# Tuning a nanobody against a winged helix-turn-helix regulator

Our target is a winged helix-turn-helix transcriptional regulator from the Asgard archaea, or possibly one domain of it. The site spans two helices, neighboring loops and a strand, mixing acidic side chains with hydrophobic patches.

Here is the target: MSDEDLEAWRKRALEKNPQRDPLDEHRRALRAMQNPIRREIISMLKEEALSTDELAKSLNLDEKTLQYHLQFLKDIFFIKIEGNIVDLTPPGVAYARKVLE

And here is our starting binder, a 123-residue nanobody: QWQLVESGGGLVQAGGSLRLSCTASGFTVSTMIMGWYRQTAGNEREWVAFITSLGYTNYADSVKGRFTISRDNAKNTVYLQMNSLKPEDTAVYYCAAKIFRGRGSIGTGALYWGQGTPVTVSS

The predicted pose of the binder on its target:
């Protein structure tokens, strides 16, 4: 994913919700990503989208604990969830490529 | 072309230790999610442990505190150190690599399997 794709995503996100504060989101992302389980979720999703069942199984988490962590990642806009399928957003991909590699 | 070869299994008394090794060829273990599974007669294979490309590890509750997964990237090898072994740890142990198809695909949990190494823990 290019820096242009990430910037395009950010512009569309601000158009949908003008009250978003990118600096606040960055600070929240830094705090959220200090947790090793959340870093691992992003690392696994770097390779491909995964179901919540597969994430829970692979991380040995019960569903409530997994949903707790997924909510943090959703709140910082690193993931999107459609049904039971979890995948990275452009910001999530950028984090995985620049920080986890 | 991918190959996983396990070794280090054998017979050990309860309370003893074994170290299993899994040497890969055709791919680099440090870029993969690598795991250990075990199977007893008449049952499905059960997950034991994994190590991710980032080096994070996780364990099944039944082995947590007793087993340690690790890797040696120079040898392209993943290890399972098994301490405080119990008769219920008796199984064939398999090394596995998570198969993925890349961005745009949905993961199926598919694994590439080794041949297995038997472990027997006597009481």

Numbering is sequential along each chain, with no antibody scheme. Every structure and binding outcome here is computed rather than measured. Each round mutates the best design so far, which we call the reference.

## Round 1: S105L

We begin in the binder's CDR3, where S105 shares a backbone hydrogen bond with target A49. Against the reference, S105L likely loses on binding by a wide margin, so serine stays.

The variant has no reliable placement on the target. Perhaps a greasy side chain is unwelcome near acidic target E48.

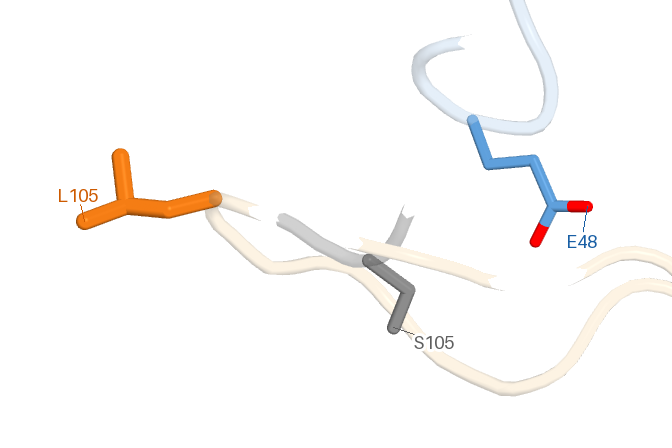
S105L overlaid on the earlier pose near target E48, with the old side chain gray, the new one orange and the target blue. In every panel, a dashed line is a polar contact in that particular model; the text goes by what most predictions agree on, which may be fewer bonds.

## Round 2: Y56L

Over in CDR2, Y56 rests against target E40. The predicted outcome of Y56L is improved binding, and we carry it forward.

Leucine only grazes target I37 and L59, while binder L54 loses target L100. These contacts don't explain the gain.

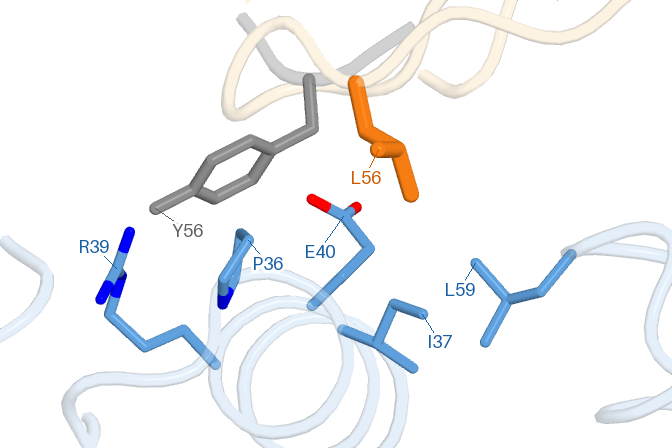
Y56L with target P36, I37, R39, E40 and L59.

## Round 3: I106M

I106, in CDR3, leans on target I85. On this prediction, I106M would make binding much weaker, so we keep isoleucine.

No convincing pose emerges. Both residues are hydrophobic, which suggests that isoleucine's compact, branched shape matters.

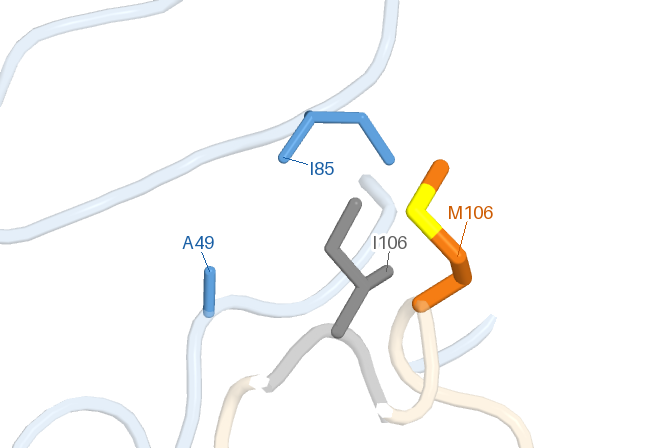
I106M with target A49 and I85.

## Round 4: T52L

T52, in CDR2, sits against target E40 and hydrogen-bonds to it. If you make T52L, predicted binding goes up sharply. This becomes the reference.

Leucine gives up that bond but touches target E40, M44 and L59. Binder L54 regains target L100, L56 reaches target P36, and the G55 backbone bonds to target E40, although F50 loses target L59. Covering hydrophobic surface probably outweighs the lost bond.

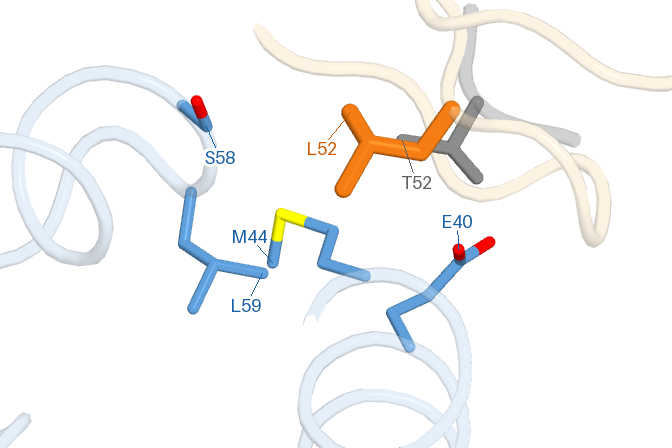
T52L with target E40, M44, S58 and L59.

## Round 5: I33F/R101Y

I33, in CDR1, touches target M44, while the backbone of R101, in CDR3, bonds to target E48. As for the consequences of I33F/R101Y, modelled binding worsens greatly, and we keep neither mutation.

F33 touches target S58 instead, and Y101 retains the bond. Binder L52 loses target M44 and L59. Disrupted packing may be responsible, but we cannot separate the mutations.

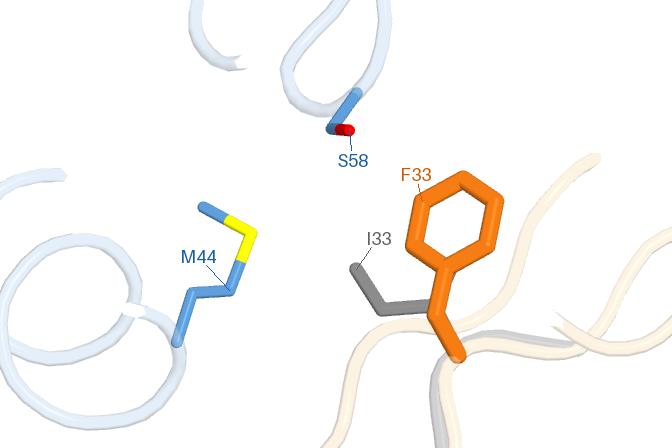
I33F with target M44 and S58.

## Round 6: G109H

G109, in CDR3, just brushes target E54. With G109H in place, we expect the nanobody to bind far worse, so glycine stays.

Yet histidine hydrogen-bonds to target E48 and E54 and lies against L50. Those gains don't explain the loss; its bulk may strain the loop.

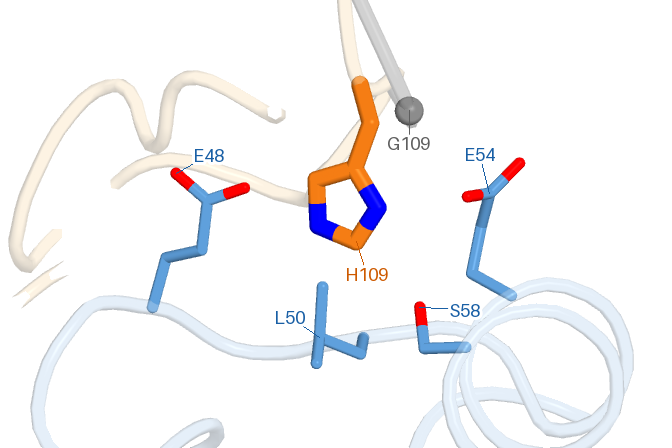
G109H with target E48, L50, E54 and S58.

## Round 7: K98A

K98, in CDR3, makes a salt bridge with target E54 and a hydrogen bond to target S58. Compared with the reference, K98A is predicted to lose heavily on binding. We keep lysine.

The variant cannot be placed with confidence. Alanine can make neither interaction, so we have probably removed an anchor.

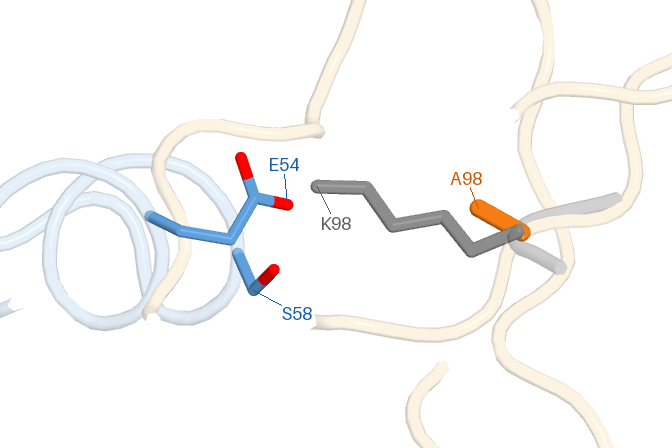
K98A overlaid on the earlier pose with target E54 and S58.

## Round 8: G109R

We return to G109 and its faint contact with target E54. The computed outcome of G109R is a large loss in binding, and the reference stands.

Arginine forms a salt bridge with target E48 and touches L50. However, binder S105 loses its bond to target A49, and L52 loses target M44. A long side chain here may unsettle other contacts.

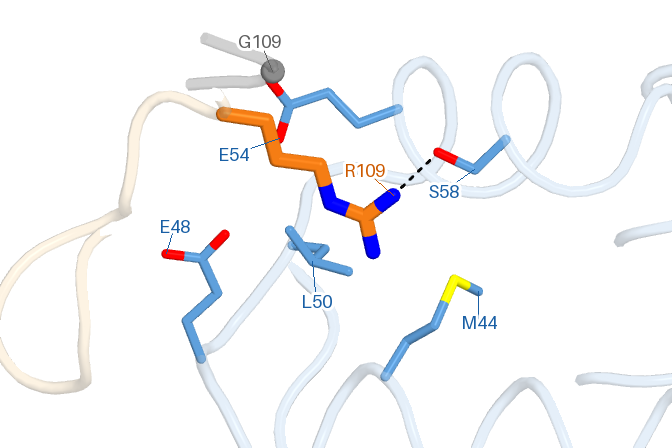
G109R with target M44, E48, L50, E54 and S58.

## Round 9: T31S/S53L

T31, in CDR1, has no stable target contact, while S53, in CDR2, hydrogen-bonds to target S43. By this prediction, T31S/S53L would strengthen binding. Both mutations join the reference.

S31 still makes no lasting contact. L53 settles against target S43 and M44, its backbone bonded to E40, while binder L52 trades target M44 for S58. The added packing is a plausible explanation, though neither mutation is tested alone.

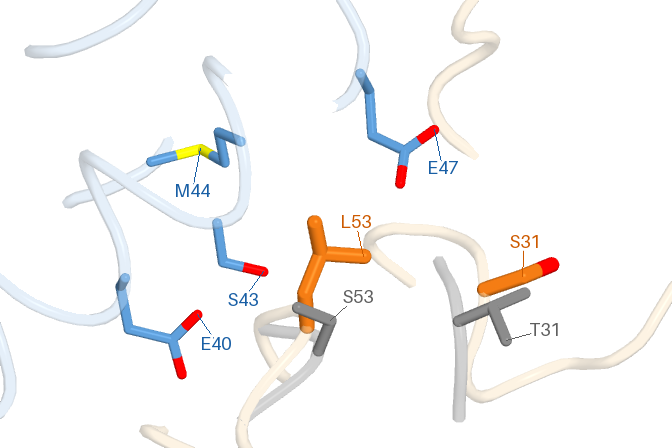
T31S/S53L with target E40, S43, M44 and E47.

## Round 10: I106E/G107L

In CDR3, I106 touches target I85, and G107 pairs backbones with target A49. Make I106E/G107L, and modelled binding drops steeply. We discard both.

Neither new residue holds a target contact, and binder R103 loses its backbone bond to target E47. A charge probably suits target I85 poorly, but either mutation could contribute.

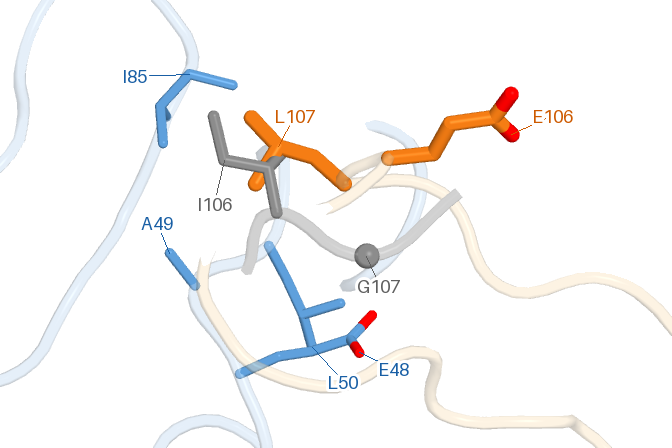
I106E/G107L with target E48, A49, L50 and I85.

## Round 11: L56K

By now L56, in CDR2, nestles against target P36, I37 and E40, with a backbone bond to E40. The consequence of L56K is much worse predicted binding, so leucine stays.

We get no dependable pose. Despite the nearby acid, this patch seems to prefer a hydrophobic partner.

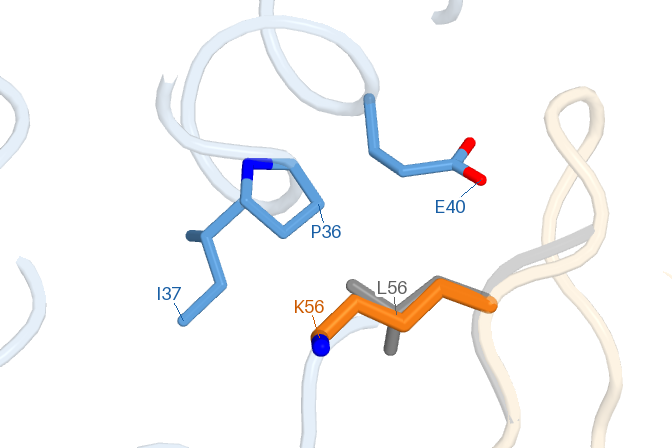
L56K overlaid on the earlier pose with target P36, I37 and E40.

## Round 12: L52W

L52, in CDR2, now touches target E40, S58 and L59. With L52W in place, the nanobody is expected to bind far worse. We keep leucine.

Tryptophan still reaches target E40 and L59, but binder F50 and N58 both lose contacts with target S58. The large ring probably crowds its neighbors.

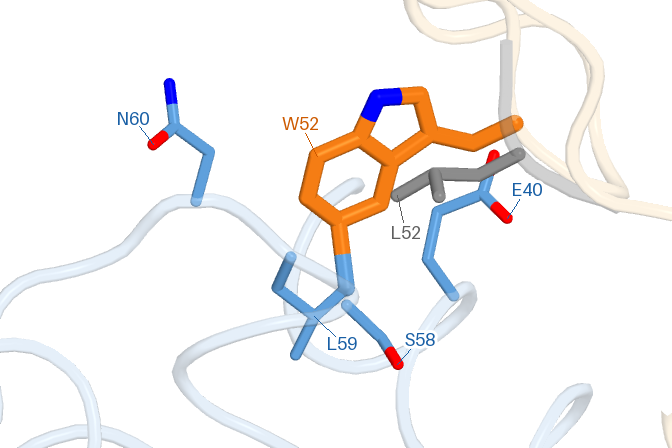
L52W with target E40, S58, L59 and N60.

## Round 13: S105R

Back in CDR3, S105 still pairs backbones with target A49. Against the reference, S105R roughly ties on predicted binding and is not kept.

Arginine preserves that bond, so size alone is unlikely to explain the leucine result. Polarity may matter, although the reference has changed in between.

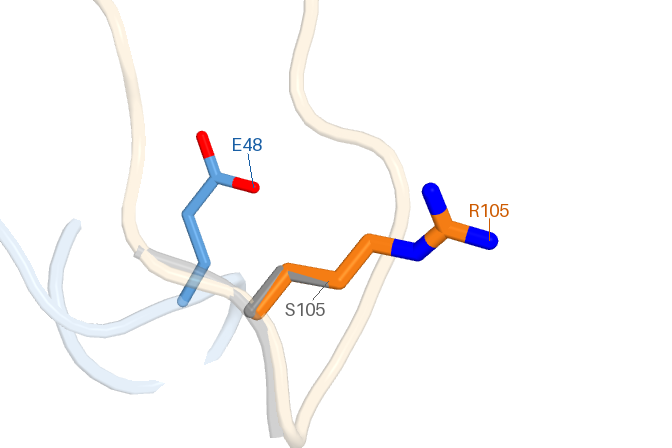
S105R with target E48.

## Round 14: N58S/I99L

Binder N58, in CDR2, bonds to the backbone of target S58 and L59 and touches N60; binder I99, in CDR3, skims target E48. The computed outcome of N58S/I99L is essentially unchanged binding, and the reference stands.

The new serine only grazes those three residues, while L99 still skims target E48. The asparagine's bonds may be dispensable, unless the mutations offset each other.

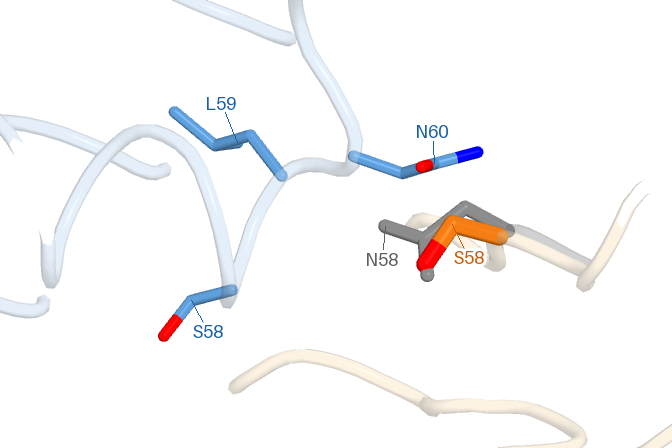
Binder N58S with target S58, L59 and N60.

## Round 15: G109T

Consider G109 again, lightly touching target E54. On this prediction, G109T would leave binding about the same, so glycine remains.

Threonine touches and hydrogen-bonds to target E54, while binder S105 loses its bond to target A49. Being smaller, it may fit more easily than histidine or arginine.

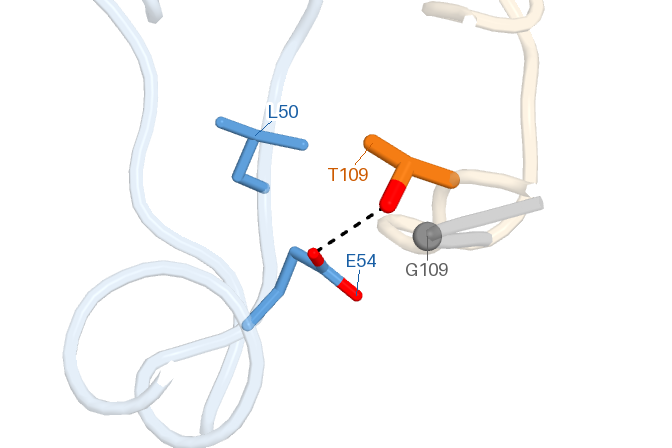
G109T with target L50 and E54.

## Round 16: G107Y

G107, in CDR3, holds target A49 through a backbone bond. If you make G107Y, predicted binding stays about level, and we keep the reference.

Tyrosine retains that bond and adds contacts with target E48, L50 and E54. There seems to be room for a ring, though the extra contacts bring no clear benefit.

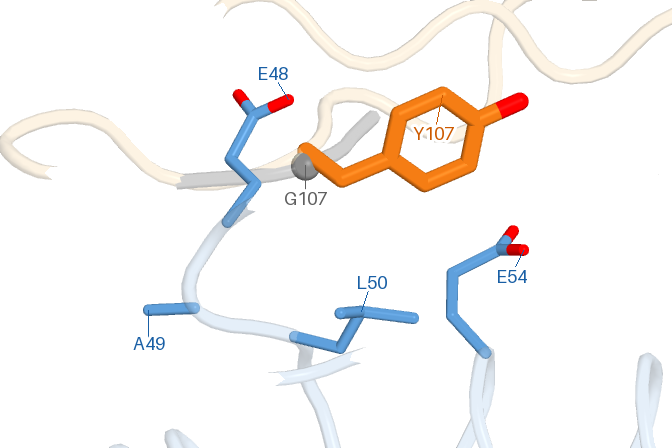
G107Y with target E48, A49, L50 and E54.

## T31S/T52L/S53L/Y56L and what the target wants

The best design overall carries T31S/T52L/S53L/Y56L. It has a confidently modelled interface and is predicted to bind far better than the start.

Here is its sequence: QWQLVESGGGLVQAGGSLRLSCTASGFTVSSMIMGWYRQTAGNEREWVAFILLLGLTNYADSVKGRFTISRDNAKNTVYLQMNSLKPEDTAVYYCAAKIFRGRGSIGTGALYWGQGTPVTVSS

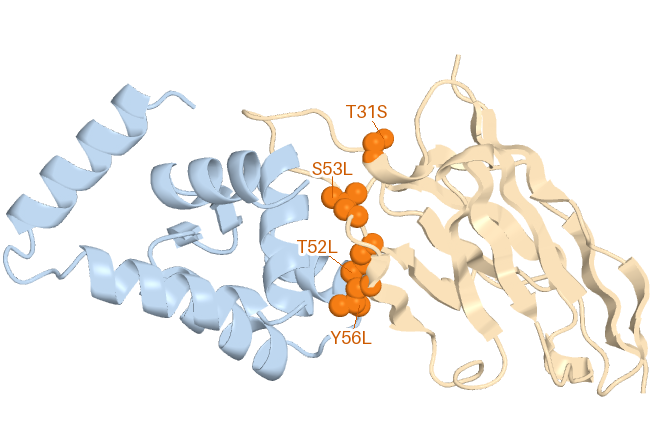
The whole final complex, with the target pale blue, the binder pale orange and side chains that differ from the start as orange spheres.

So what does this target want? In CDR2, the predictions favor medium-sized hydrophobic side chains along the target helix from P36 to M44: leucine at binder positions 52 and 56, and probably 53. The loop's backbone supplies the hydrogen bonds to target E40.

In CDR3, they favor lysine at 98 opposite target E54, isoleucine at 106 against target I85, and backbone bonds along target E47 to A49. Binder position 105 accepts serine or arginine, 107 glycine or tyrosine, and 109 glycine or threonine.

They argue against tryptophan at 52, lysine at 56, alanine at 98, leucine at 105, methionine at 106 and bulky residues at 109, as well as the pairs I33F/R101Y and I106E/G107L. Overall, the predictions favor side chains that fit alongside the existing anchors, and extra contacts alone are not enough.